# An antibody Fv against an acyltransferase from Muribaculum intestinale

Target: MYKKYLFMKYAECGENLSIGQGANISIEKESSIKIGNNCDILGMLIAKCGSKITIGNYTTIRGNSVIGSAEGITIGNHVIISNNVHIYDNNNHPTPPMND

Starting Fv, numbered sequentially along each chain: VH: DVQLQESGPSLVKPSQTLSLTCSVTGDLSGQKIQSWIRKFPGNRLEYMGFVLNDGDTSYNPSLKSRISITRDTSKNQYYLDLNSVTTEDTATYYCANKALKYWGQGTLVTVSA VL: DIVLTQSPATLSVTPGNSVSLSCRASQSVSDDLHWYQQKSHESPRLLIKYADTLMSGIPSRFSGSGSGTDFTLSINSVETEDFGMYFCQQDDTLPITFGGGTKLEIK

Folding the sequences together gives this model.
Amino acid sequence: MYKKYLFMKYAECGENLSIGQGANISIEKESSIKIGNNCDILGMLIAKCGSKITIGNYTTIRGNSVIGSAEGITIGNHVIISNNVHIYDNNNHPTPPMND
Amino acid sequence: DVQLQESGPSLVKPSQTLSLTCSVTGDLSGQKIQSWIRKFPGNRLEYMGFVLNDGDTSYNPSLKSRISITRDTSKNQYYLDLNSVTTEDTATYYCANKALKYWGQGTLVTVSA
Amino acid sequence: DIVLTQSPATLSVTPGNSVSLSCRASQSVSDDLHWYQQKSHESPRLLIKYADTLMSGIPSRFSGSGSGTDFTLSINSVETEDFGMYFCQQDDTLPITFGGGTKLEIK
């Protein structure tokens, strides 16, 4: 309950949102996070430096995964981010290769 | 822009159930948390609880099992039931959403024999 | 429950002067502290969210500051439409709680 309240308070959320107990969200001022419909979030979302994280519909972010943005990250529809995946857009994570 | 309006009886007898309706119109995009708040005589505010867009609820422990918040999404209506009222439940009742950005006008409910 | 203590309970001010209203939390609420104005016979109006973020449509004479346990709402050059009740509210920890309010009245 409290994690779902936090996500709905801080982010723009679509319908049928599922938030796992290990999930978390962190948004700096002037940053934003938008989550589409029918998403399942078990990982952490971090938006800093006025960036935007956009997650499409029917997308799953599995446990212990982190999406961290300082410039902007868009994740499409019907995407499955496996467990323990760390995606950054700011050179804090040199490997594996990043392309979007 | 969102408009909220509370409705229901203005007088309830002790031991009865206080039942109110919140009707919501306007831009409902991103409206995921619907809240009930009351203001007692003397200007004290109490947050009563909320219902999420999937029906999950959270209630102020001070109201114990007396409170129920429900919804009818087809009508964009949200309901407050408060059981076993006493004169201490006399207050102006508000519904609100979007993290308490939008509030209804409030409705005074008096509990009196 | 987190207790929010507002002081003073009543603040008398001549229009044109500046005032500061205090809200103290019984434990840290980080910056999850929000300020509301309620005039007679009206609903509460959200002025400031997250301690210092002024809501759209709220005059720039209103400002907020603080974090953790000590928070301040400031009104620079009070106008006659500013009189009424002011409440702080936290949602760092459930249940959500409000302060006891400060009444701003004409001196």

All structures and binding changes here are computed predictions, not measurements.

## CDR-H2 and CDR-L2

A variant with tyrosine in place of VH Asn53 is compared with the baseline, initially the starting Fv, and its predicted binding is equivalent. Asparagine only grazes target Met8, Gly14 and Glu15, whereas tyrosine packs against Met8 and Glu15 and hydrogen-bonds to the Gly14 backbone. The extra contacts bring no evident gain, and the baseline stands.

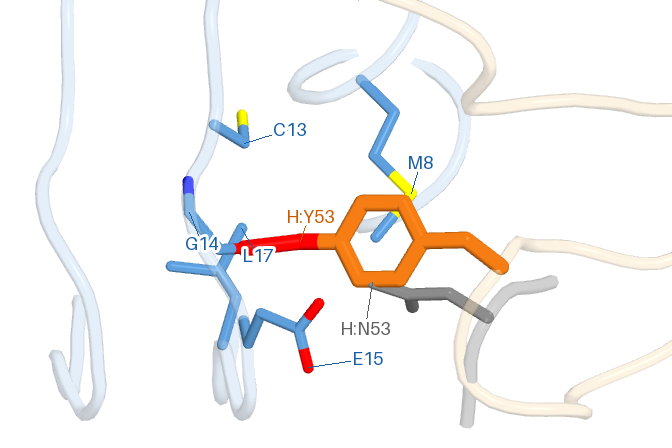
Tyrosine in place of VH Asn53 near target Met8, Gly14 and Glu15, with the old side chain gray, the new one orange and the target blue. In every panel, a dashed line is a polar contact in that particular model; only those that persist from model to model count as bonds in the text.

With glycine in place of VL Thr53, the complex is expected to form about as readily. A faint contact with target Lys29 disappears, as does the packing of VH Leu52 on target Met1. The threonine seems to contribute little, but it stays.

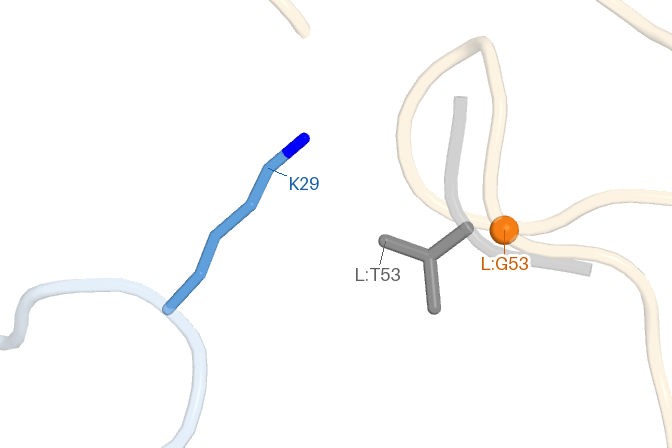
Glycine in place of VL Thr53, with target Lys29.

## Around target Tyr5, Met8 and Lys9

Valine in place of VH Lys32, alanine in place of VH Leu52 and valine in place of VL Asp31 give probably weaker predicted binding. No reliable pose emerges. In the baseline, VH Lys32 lies against target Met8, Cys13 and Gly14, VH Leu52 covers Met1, Lys4 and Met8, and VL Asp31 has no stable partner. Shorter side chains may leave Met8 exposed, though no single replacement can be blamed.

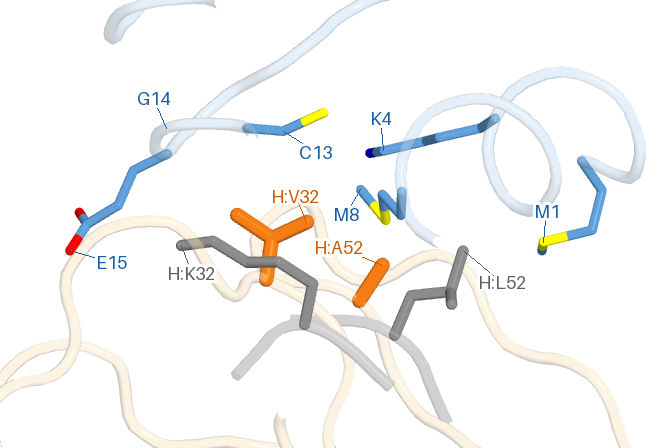
Valine in place of VH Lys32 and alanine in place of VH Leu52, with target Met1, Lys4, Met8 and Cys13.

For valine in place of VL Asp91, tryptophan in place of VL Thr93 and phenylalanine in place of VL Ile96, the computed change in binding is a decrease. The pose is uncertain. Valine cannot reproduce the aspartate's salt bridge to target Lys9 or its hydrogen bond to Tyr5. The new rings might also crowd target Tyr5, where the isoleucine packs, and Tyr2, which the threonine brushes.

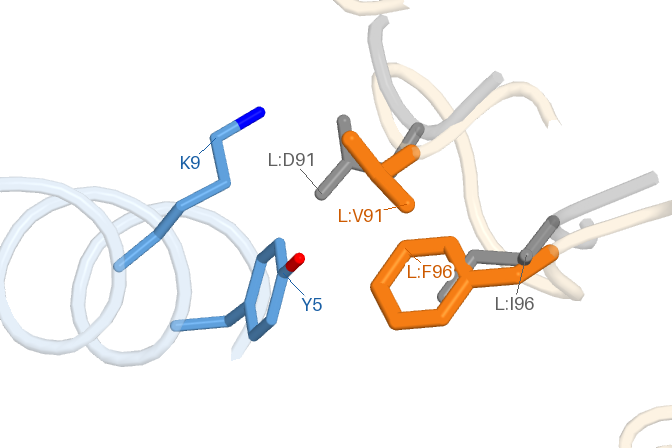
Valine in place of VL Asp91 and phenylalanine in place of VL Ile96, with target Tyr5 and Lys9.

The next variant has isoleucine in place of both VH Leu52 and VH Asp56, and glutamate in place of VL Asp91. Its predicted binding is worse, and it finds no dependable pose. Both VH residues originally pack on target Met1. Glutamate keeps the charge facing target Lys9 but is longer, so altered shape at any of these sites could be responsible.

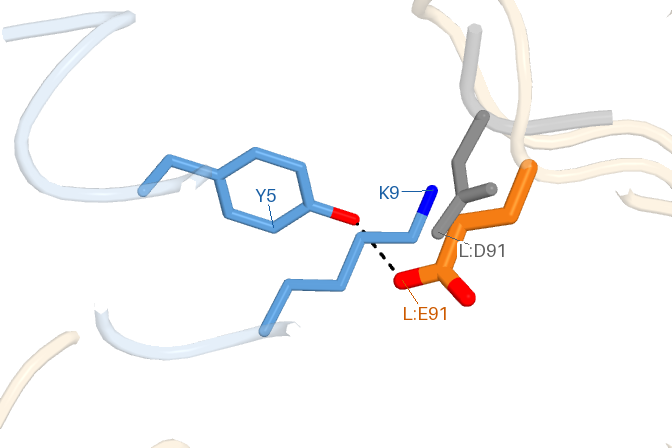
Glutamate in place of VL Asp91, with target Tyr5 and Lys9.

## CDR-H2 beside target Met1 and Lys4

If glutamate stands in place of VH Asp54, the complex is predicted to form as readily as before. The salt bridge to target Lys4 survives, and the longer acid packs on Asn16 and hydrogen-bonds to the backbone of Asn16 and Leu17. VH Lys32 also pairs with target Glu15. Either acid appears to serve, and aspartate remains.

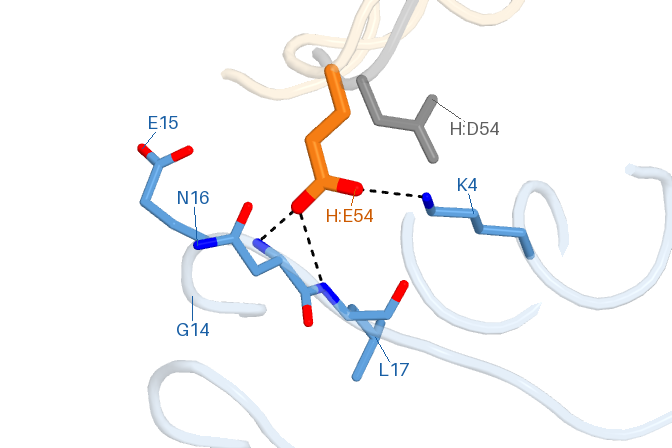
Glutamate in place of VH Asp54, with target Lys4, Asn16 and Leu17.

Relative to the baseline, serine in place of VH Thr57 probably leaves modelled binding unchanged. Both residues merely skim target Met1, so the methyl group seems unimportant. Threonine is kept.

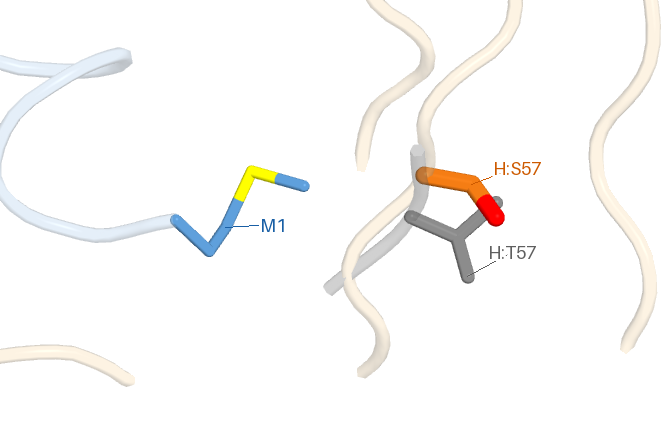
Serine in place of VH Thr57, with target Met1.

With lysine in place of VH Asp54, tyrosine in place of VH Asp56 and arginine in place of VH Ser58, predicted binding falls. The variant cannot be placed with confidence. The first position loses the acid that pairs with target Lys4, and the other two grow bulkier beside Met1. Turning an acidic loop basic plausibly repels this lysine-rich helix.

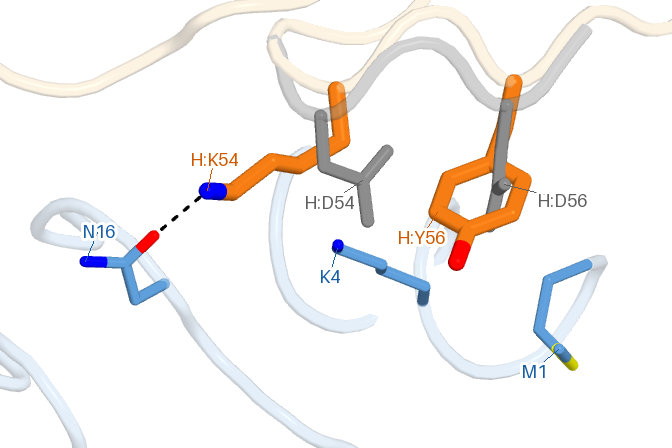
Tyrosine in place of VH Asp56 and lysine in place of VH Asp54, with target Met1, Lys4 and Asn16.

## The target's helical face

Tryptophan in place of VL Asp91 is assessed alone, and its computed binding is worse. No convincing pose results. The indole gives up the salt bridge to target Lys9 and may be too large for the space between Lys9 and Tyr5.

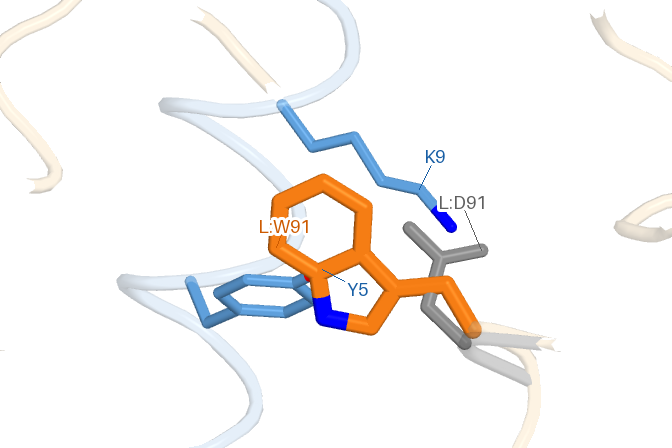
Tryptophan in place of VL Asp91, laid onto the baseline pose, with target Tyr5 and Lys9.

With tyrosine in place of both VH Lys32 and VH Asn53, and asparagine in place of VL Asp32, the complex is expected to form more readily. This variant becomes the baseline. VH Tyr53 packs on target Lys4, Met8 and Leu17 and hydrogen-bonds to the Leu17 backbone. VH Tyr32 only grazes Met8, while neighboring VH Gln31 gains a backbone-to-backbone hydrogen bond with target Cys13 and packs on Gly14 and Glu15.

VL Asn32 trades the salt bridge to target Lys9 for a hydrogen bond and keeps the bond to Tyr10. VL Asp91 loses its earlier contacts with target Tyr5, and VL Asp92 its backbone bond to Tyr2. Since VH Tyr53 alone was neutral, the gain presumably needs at least one of the other replacements.

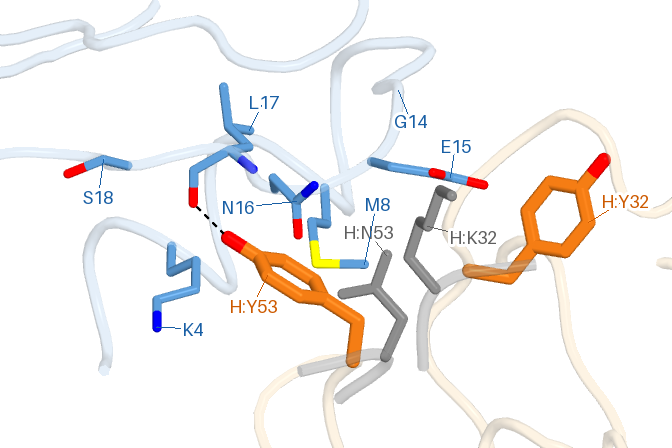
Tyrosines in place of VH Asn53 and VH Lys32, with target Lys4, Met8, Gly14, Glu15 and Leu17.

Against this baseline, tryptophan in place of VH Phe50 probably binds worse in the prediction. Phenylalanine packs on target Met1 and Tyr5, but tryptophan retains only Tyr5. VH Gln31 loses its hold on target Cys13, Gly14 and Glu15, although VH Tyr32 gains contacts with Met8 and Cys13, and VL Tyr50 with Lys9. The larger ring may shift the fit unfavorably.

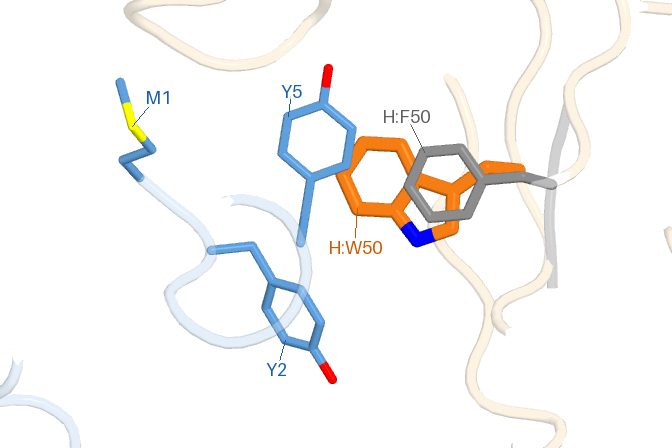
Tryptophan in place of VH Phe50, with target Met1, Tyr2 and Tyr5.

For phenylalanine in place of VH Tyr32, glutamine in place of VH Leu52 and glutamine in place of VL Asn32, the computed change is a large decrease in binding. No trustworthy pose is found. A polar amide may suit target Met1 and Met8 less well than leucine, and the longer VL side chain may misalign the hydrogen bonds to Lys9 and Tyr10. These effects cannot be separated from the loss of the tyrosine hydroxyl.

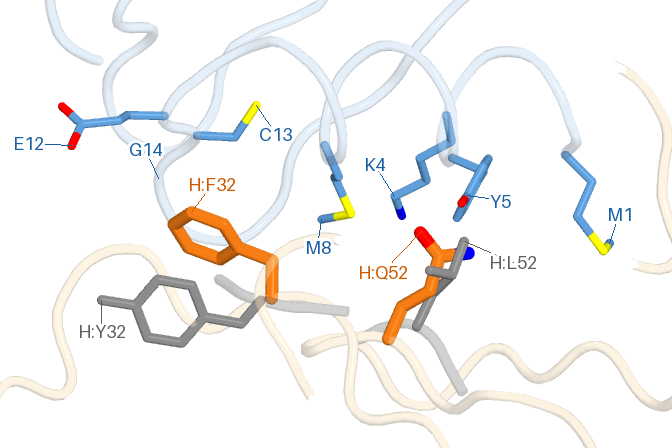
Glutamine in place of VH Leu52 and phenylalanine in place of VH Tyr32, with target Met1, Lys4, Met8 and Cys13.

## CDR-H3 and CDR-L3

A variant with asparagine in place of VH Ala99 is weighed against the baseline, and its predicted binding is better. Alanine makes no lasting contact, whereas asparagine packs against target Lys9 and hydrogen-bonds to its backbone. The amide appears to reach a previously unused partner, and it joins the baseline.

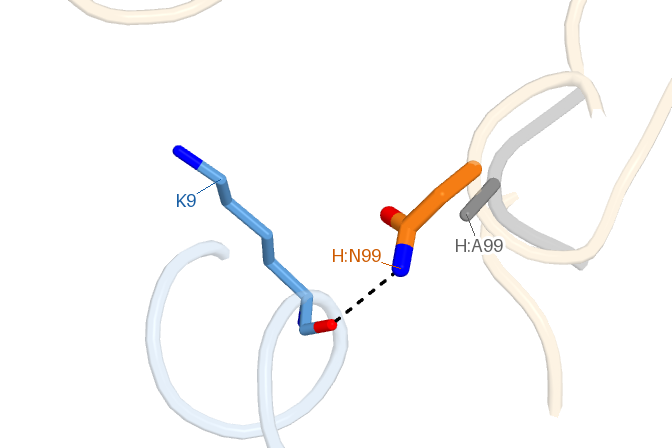
Asparagine in place of VH Ala99, with target Lys9.

With tyrosine in place of VL Asp91, the complex is expected to form about as readily. The salt bridge to target Lys9 goes, but tyrosine packs on Tyr5 and Lys9 and keeps a backbone hydrogen bond to Lys9. VL Asn32 loses its bond to Lys9, and VL Tyr50 its packing on Tyr10. Ring packing may offset these losses, so the charge seems dispensable in this background. Aspartate nevertheless stays.

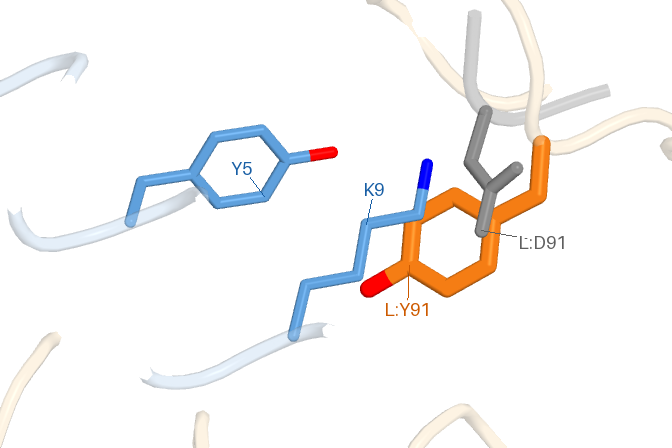
Tyrosine in place of VL Asp91, with target Tyr5 and Lys9.

Relative to the baseline, leucine in place of VL Asp92 probably improves modelled binding, and it is carried forward. The aspartate scarcely reaches target Tyr2, while leucine restores the backbone hydrogen bond to it. VL Leu94 gains packing on target Tyr2, VL Ile96 on Tyr5, and VH Tyr53 a bond to the Asn16 backbone. VH Asp54 loses packing on target Lys4, and VL Asp91 its backbone bond to Lys9. Because the leucine's own bond uses the main chain, its benefit may lie in seating the loop.

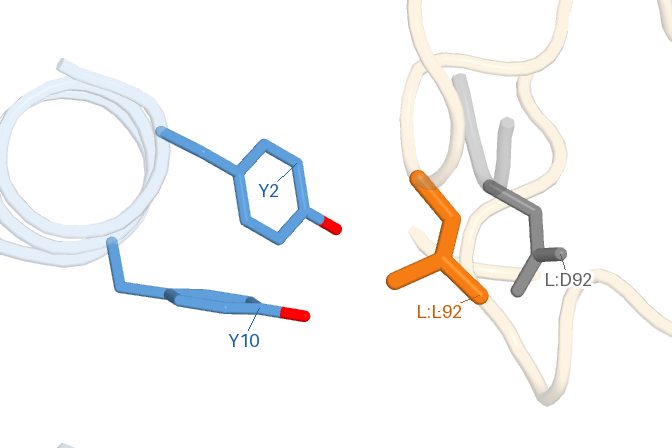
Leucine in place of VL Asp92, with target Tyr2 and Tyr10.

With leucine in place of both VH Phe50 and VH Asp56, and arginine in place of VL Asp91, predicted binding drops sharply. The pose is unresolved. The variant removes the ring on target Met1 and Tyr5 and the salt bridges from VH Asp56 to Lys4 and VL Asp91 to Lys9. Arginine may also repel Lys9, but no replacement is isolated.

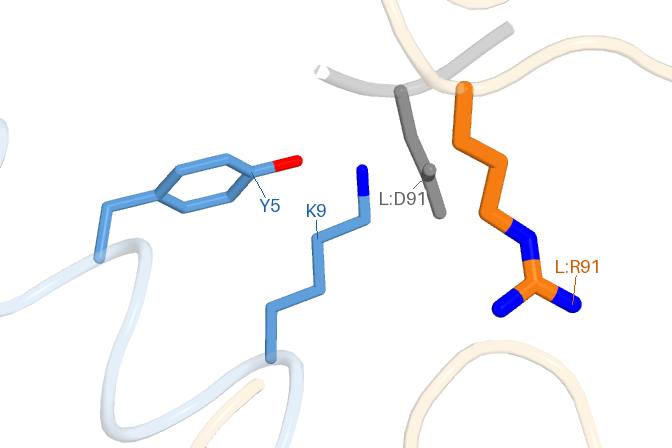
Arginine in place of VL Asp91, with target Tyr5 and Lys9.

## The whole interface

The best design carries VH Tyr32, Tyr53 and Asn99, with VL Asn32 and Leu92. It is predicted to bind far better than the starting Fv, with a confidently modelled interface.

Final Fv: VH: DVQLQESGPSLVKPSQTLSLTCSVTGDLSGQYIQSWIRKFPGNRLEYMGFVLYDGDTSYNPSLKSRISITRDTSKNQYYLDLNSVTTEDTATYYCANKNLKYWGQGTLVTVSA VL: DIVLTQSPATLSVTPGNSVSLSCRASQSVSDNLHWYQQKSHESPRLLIKYADTLMSGIPSRFSGSGSGTDFTLSINSVETEDFGMYFCQQDLTLPITFGGGTKLEIK

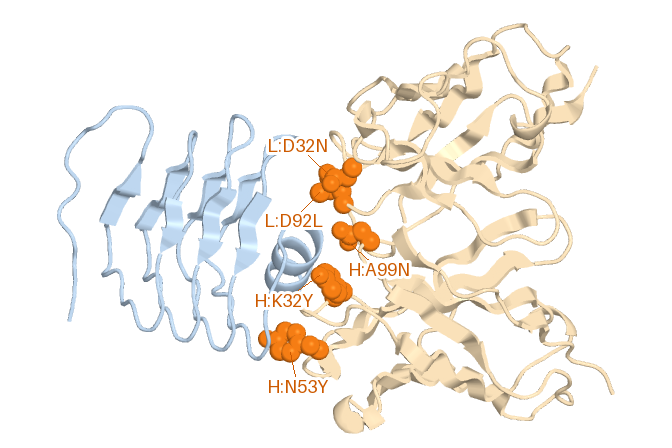
The final complex, with the target pale blue, the binder pale orange and side chains that differ from the start as orange spheres.

The predictions favor well-fitted hydrophobic side chains over target Met1, Tyr2, Tyr5 and Met8, supplied by VH Ile33, Phe50 and Leu52 and VL Leu94 and Ile96, with leucine preferred to aspartate at VL 92. Acids meet the target's lysines: VH Asp54 and Asp56 at Lys4, VL Asp91 at Lys9, and VL Asp31 and Asp52 at Lys29. Glutamate is tolerated at VH 54, and tyrosine at VL 91. Short amides at VH 99 and VL 32 hydrogen-bond around target Lys9 and Tyr10, while VH Gln31 and Tyr53 hold the loop from Cys13 to Leu17.

The predictions disfavor tryptophan at VH 50 or VL 91. Less certainly, because these replacements occur only in combinations, they argue against replacing VH Leu52 or placing positive charges opposite the target's lysines.